Tuning a nanobody against a Pseudomonas acyl carrier protein

The target is an acyl carrier protein from Pseudomonas: MSNTILRLIEESMEADENTVSLGQVLEWDSIAVVTFMALVDERLGKTISADRLNKCETVDEVVELVAA

The starting binder is a nanobody, numbered sequentially along its chain: QVQLVETGGGLVQPGGSLKLSCAASGSISSFSMVGWYRQAPGKQRELVATMSSSGNTYSEDSVKGRFTISRDNAKNTVYLQMNSLKPEDTAVYYCNAIRVRGRPQHYWGQGTQVTVSS

Modelled complex:
Amino acid sequence: MSNTILRLIEESMEADENTVSLGQVLEWDSIAVVTFMALVDERLGKTISADRLNKCETVDEVVELVAA
Amino acid sequence: QVQLVETGGGLVQPGGSLKLSCAASGSISSFSMVGWYRQAPGKQRELVATMSSSGNTYSEDSVKGRFTISRDNAKNTVYLQMNSLKPEDTAVYYCNAIRVRGRPQHYWGQGTQVTVSS
Repeated sequence: MSNTILRLIEESMEADENTVSLGQVLEWDSIAVVTFMALVDERLGKTISADRLNKCETVDEVVELVAA
Repeated sequence: QVQLVETGGGLVQPGGSLKLSCAASGSISSFSMVGWYRQAPGKQRELVATMSSSGNTYSEDSVKGRFTISRDNAKNTVYLQMNSLKPEDTAVYYCNAIRVRGRPQHYWGQGTQVTVSS
């Protein structure tokens, strides 16, 4: 689960594979946030709130939000 | 190739309403997310509202309760109903669509100007 979510974060930011890891501070713009929501909905069948996602400061927080 | 074309912008008084339309050249049901962004002069483009393929919507706090995103799949059109307009809503409004079957692909319209002034 965690690796799957990390790969989706990378795709949303157009980052190279294996460049996003737990423990990182996450800085992403609203376009990346919306892209991530779309990926999570399409690939995992989950709806996550942009409000909650925008409050995440770290990769770990994003992973926890999606896994909940 | 997908093209998005916005219409419905214009000059409107404070407190007025406008409805923006975004016509897509392809089926909008193929998009995972559709949405509206806006950009005021000298500012960064900011998110206004989004709608997922399942119909879930989100709106930024600054427009929540005043703006409503909707779509008509049969007409391949996304809408933004804007009520209680304020001068700070003045911006170019852009339609956006995202397809994620494969790598994420973004599609943008050319924008339509909305000016709120007395």

The site is mostly helical. The target offers a hydrophobic patch of I31, V34, M37, A38 and L39, along with the acidic D41, E42 and D51 and a loop carrying T47 and I48. All structures here are computed, so every effect on binding is a prediction, not a measurement. Each round mutates the reference, meaning the best nanobody so far.

Round 1 tries S52I+S53Y+Y58R in CDR2, and the modelled interaction gets much weaker. Y58 rested against target A50 and D51, whereas arginine only grazes target T47, and the salt bridge from binder K64 to target D51 disappears. I52 and Y53 offer little in return. Losing the ring's contacts may matter, but the three effects cannot be separated.

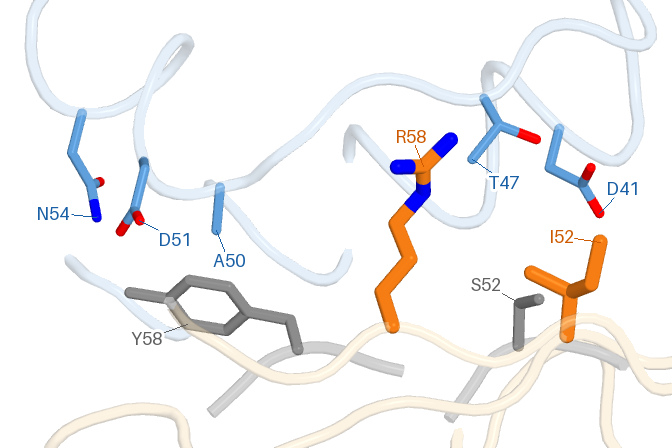
Y58R and S52I near target D41, T47, A50 and D51, with old side chains gray, new ones orange and target residues blue. Here and below, any dashes link polar atoms that lie close in one sampled model; a bond that most other predictions lack is treated as absent in the text.

Round 2 makes Y58F alone, with no appreciable change in predicted binding. Phenylalanine lies against target A50 and D51 just as tyrosine does, so the hydroxyl seems dispensable. The starting design remains the reference.

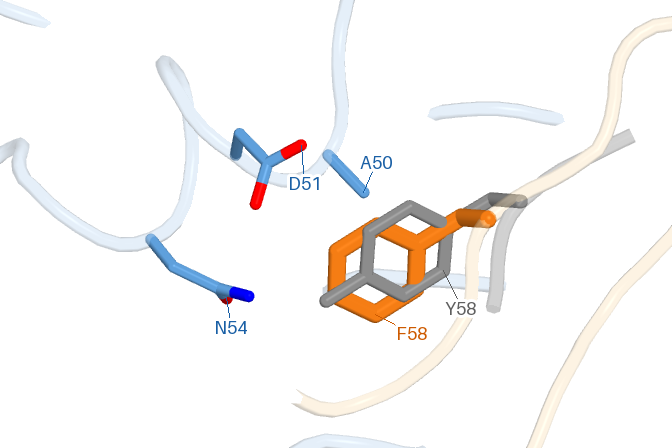
Y58F beside target A50, D51 and N54.

With S32N in CDR1, round 3 strengthens the modelled interaction. Serine sat against target A38, while the longer asparagine reaches target E42 with a hydrogen bond, a natural pairing of amide and carboxylate. Although binder M33 loses touch with target M37, this design becomes the reference.

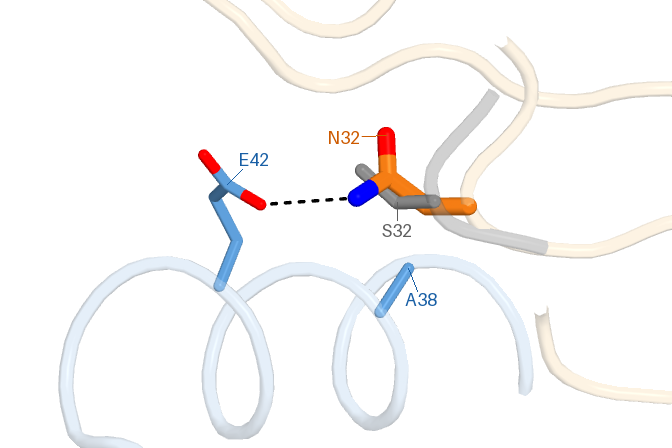
S32N with target A38 and E42.

Round 4 combines N32V+V100E+P104R, and the modelled interaction is far weaker. No reliable pose emerges, so only the old contacts offer clues. N32 bonded to target E42, while in CDR3, V100 met target A38, L39 and E42, and P104 met target T35 and L39. Putting charges on this largely nonpolar surface, including an acid beside target E42, is plausibly costly.

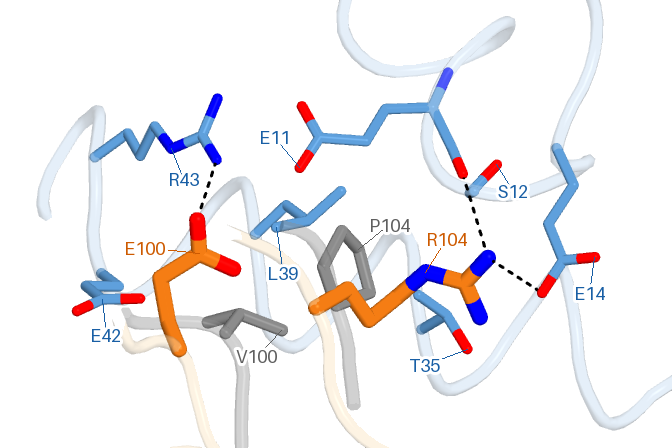
V100E and P104R with target T35, L39, E42 and R43.

Y58F returns in round 5, now alongside N32, and the modelled interaction holds steady. In this reference, Y58 has a hydrogen bond to target N54. Phenylalanine gives it up but still covers target A50 and D51, suggesting that the bond adds little.

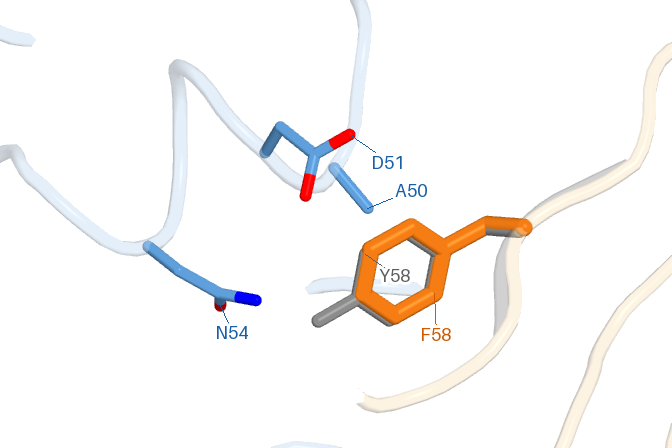
Y58F with target A50, D51 and N54.

In round 6, H106Q in CDR3 leaves predicted binding about where it was. Histidine touched and hydrogen-bonded to target T35, whereas glutamine leans on target I31. The exchange appears even, and the reference keeps H106.

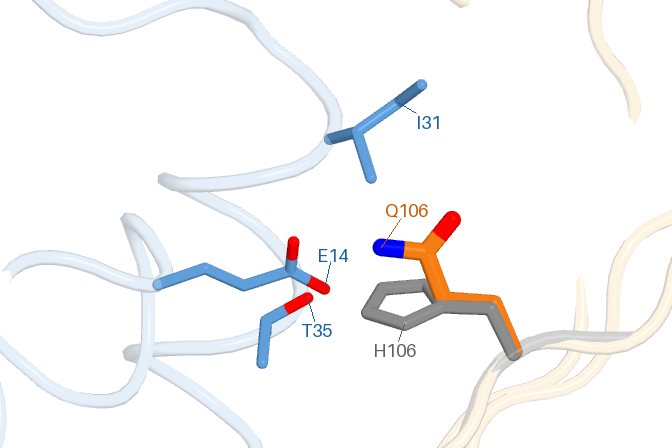
H106Q near target I31 and T35.

Round 7 introduces M33Y in CDR1, and the modelled interaction gets stronger. Methionine touched target V34 and A38, and tyrosine extends that coverage to target M37. A broad ring probably fills this hydrophobic surface better than a flexible chain. Nearby, binder N32 and I98 pick up target A38, and P104 reaches target E11. The new reference carries N32 and Y33.

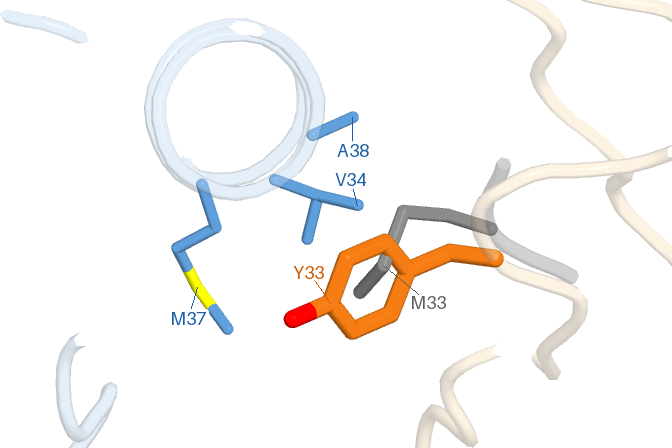
M33Y against target V34, M37 and A38.

Next, round 8 tests N56L+Y58L+P104V, and the modelled interaction is essentially unchanged. Position 56 only brushes target T47 with either side chain. L58 keeps target A50 and trades D51 and N54 for M37, while V104 meets target E11, T35 and L39 as proline did. Nonpolar substitutes seem tolerable in this combination, but none is carried forward.

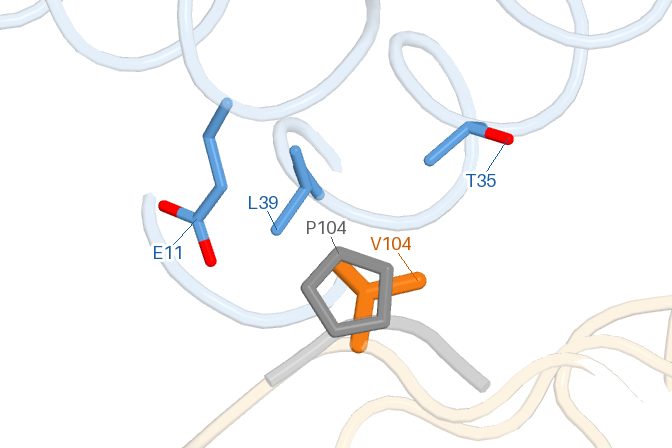
P104V with target E11, T35 and L39.

Y33H+Y58F+P104R, in round 9, makes the modelled interaction much weaker. The smaller, more polar H33 no longer reaches target M37, and R104 has no lasting contact where proline met target E11, T35 and L39. A new salt bridge from binder R101 to target E42 does not compensate. Since Y58F alone has been neutral, suspicion falls on the other two mutations.

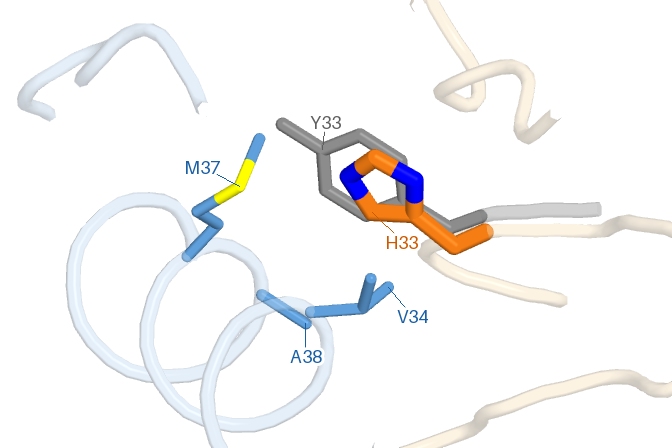
Y33H beside target V34, M37 and A38.

Round 10 tries Y58F by itself on the Y33 reference, and predicted binding stays level. Again the hydrogen bond to target N54 goes while the ring remains on target A50 and D51. The reference is unchanged.

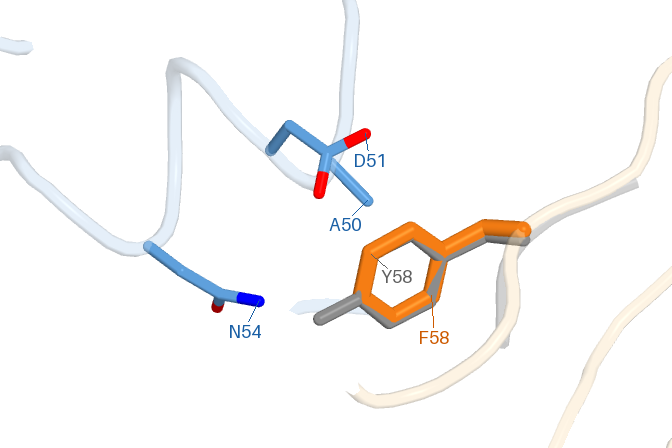
Y58F next to target A50, D51 and N54.

Round 11 brings Y33F+S52R+Y58F, and the modelled interaction grows stronger. S52 had no stable partner, but arginine lies along target D41 and T47, forms a salt bridge with D41 and hydrogen-bonds to the backbone of target I48. Its long, positively charged side chain suits an acid next to an accessible loop backbone. F33 and F58 preserve the packing of the tyrosines they replace. Arginine is the likeliest source of the gain, though this round does not isolate it. All three mutations join N32 in the reference.

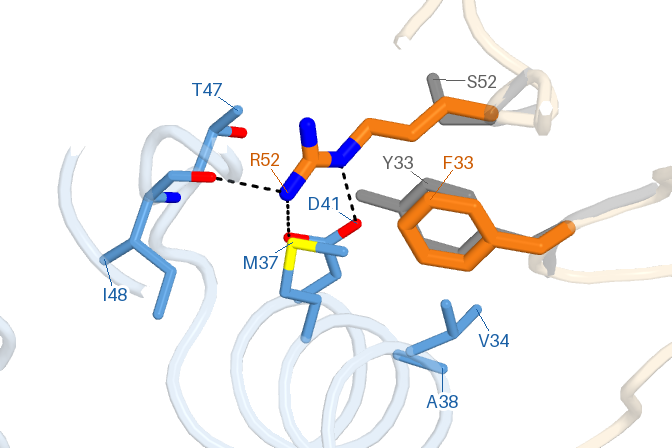
Y33F and S52R with target V34, M37, A38, D41, T47 and I48.

R52F follows in round 12 and leaves the modelled interaction far weaker. Phenylalanine touches target M37 and T47, but it can supply neither the salt bridge to target D41 nor the hydrogen bond to target I48. Bulk alone appears to be no substitute for arginine's polar contacts.

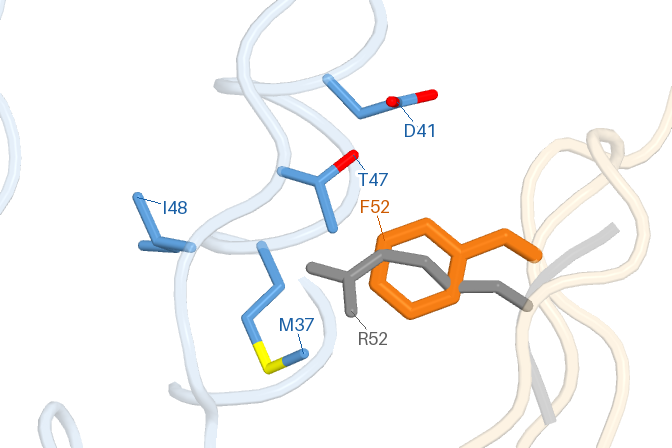
R52F among target M37, D41, T47 and I48.

In round 13, N32F+F58G+R103K sharply weakens the modelled interaction. F32 keeps target A38 and swaps the bond to target E42 for contact with D41, while binder R52 loses its packing on D41 and its bond to target I48. Glycine abandons target A50 and D51, and K103 loses arginine's faint contact with target E11. Crowding around R52 and the missing side chain at 58 could both contribute.

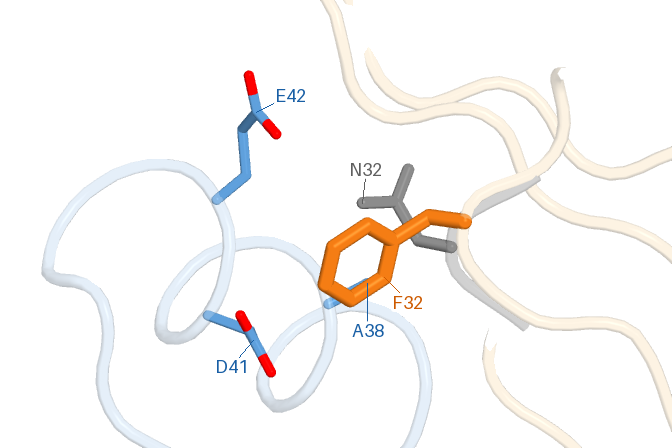
N32F near target A38, D41 and E42.

Round 14 makes F33A, and the modelled interaction is much weaker. Where the ring spanned target V34, M37 and A38, alanine just grazes V34. Binder R52 also loses its salt bridge to target D41, which suggests that the ring both covers the patch and helps hold its neighbours in place.

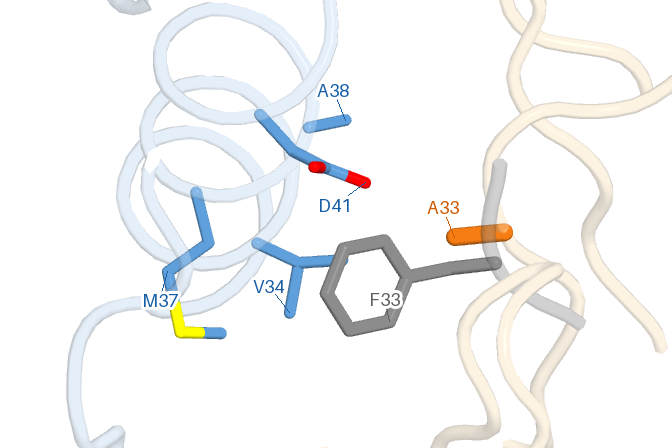
F33A with target V34, M37, A38 and D41.

For R101K in CDR3, round 15 shows no real shift in the modelled interaction. Both side chains are positive and only skim target E42, so little is exchanged. R101 stays.

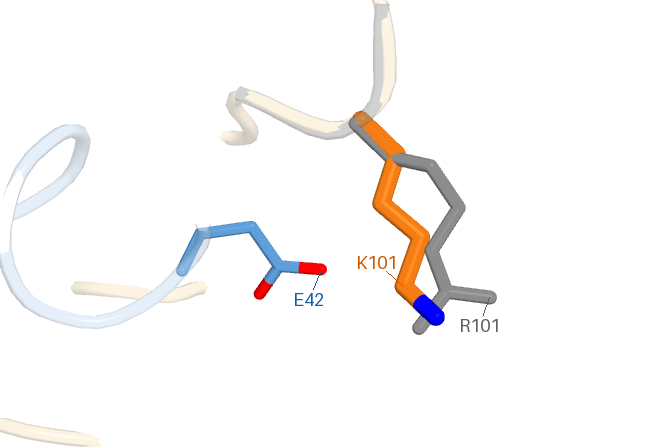
R101K near target E42.

Round 16 tries F33I, and the modelled interaction gets weaker, though less so than with alanine. Isoleucine still reaches target V34, M37 and A38, but binder N32 slips off A38 and R52 packs less against target D41. A branched side chain probably fills this space less well than a flat ring.

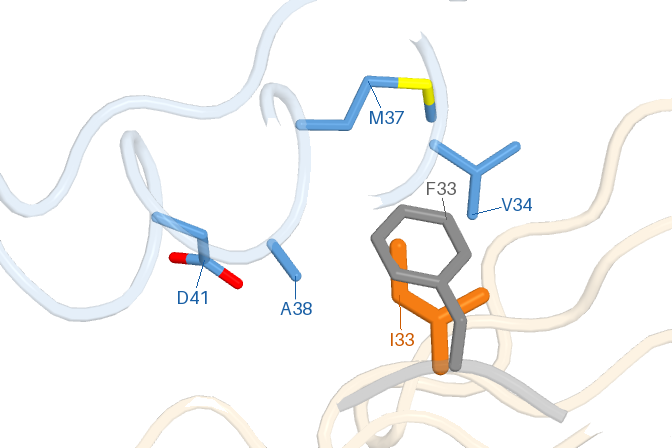
F33I against target V34, M37, A38 and D41.

With N32I in round 17, predicted binding is about the same. Isoleucine loses the hydrogen bond to target E42, keeps target A38 and adds contact with target D41. That bond is evidently replaceable, perhaps by the extra packing, and the reference retains N32.

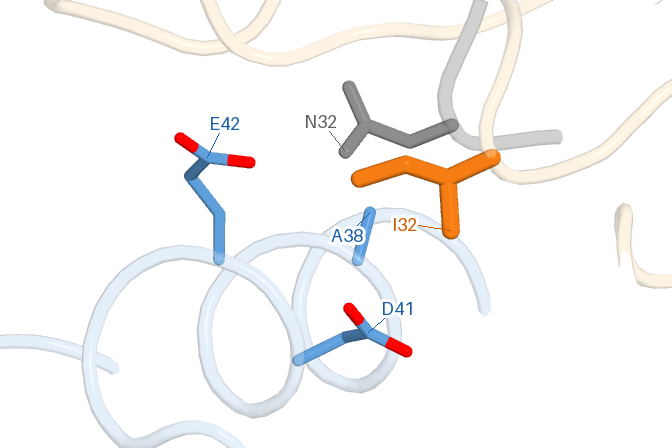
N32I beside target A38, D41 and E42.

The best design is the reference from round 11, which differs from the start by S32N+M33F+S52R+Y58F. Its modelled interaction is far stronger than the starting one, and its interface is confidently predicted.

Its sequence is: QVQLVETGGGLVQPGGSLKLSCAASGSISSFNFVGWYRQAPGKQRELVATMRSSGNTFSEDSVKGRFTISRDNAKNTVYLQMNSLKPEDTAVYYCNAIRVRGRPQHYWGQGTQVTVSS

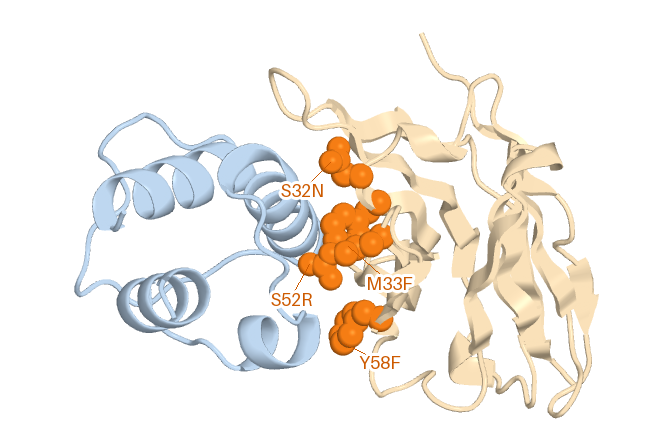
The final complex, with the target pale blue, the binder pale orange and the side chains that differ from the start as orange spheres.

Against this target, the predictions favor a large aromatic residue, phenylalanine or tyrosine, at binder position 33 to cover target V34, M37 and A38. They also favor arginine at 52, pairing with target D41 and the backbone of I48. Position 32 does better with asparagine than serine, and isoleucine serves about equally well. At 58, either tyrosine or phenylalanine covers target A50 and D51, and leucine is tolerated in one combination.

Around these, the best design keeps compact nonpolar residues at 98, 100 and 104 over target V34, A38 and L39. Its framework residues Y37 and W108 rest on target I31, and K64 pairs with target D51, although none of those three is tested by mutation. The clearest things to avoid are alanine or isoleucine at 33 and phenylalanine at 52. Charges at 100 or 104, histidine at 33, phenylalanine at 32, and glycine or arginine at 58 also look risky, but that evidence comes only from combined mutations.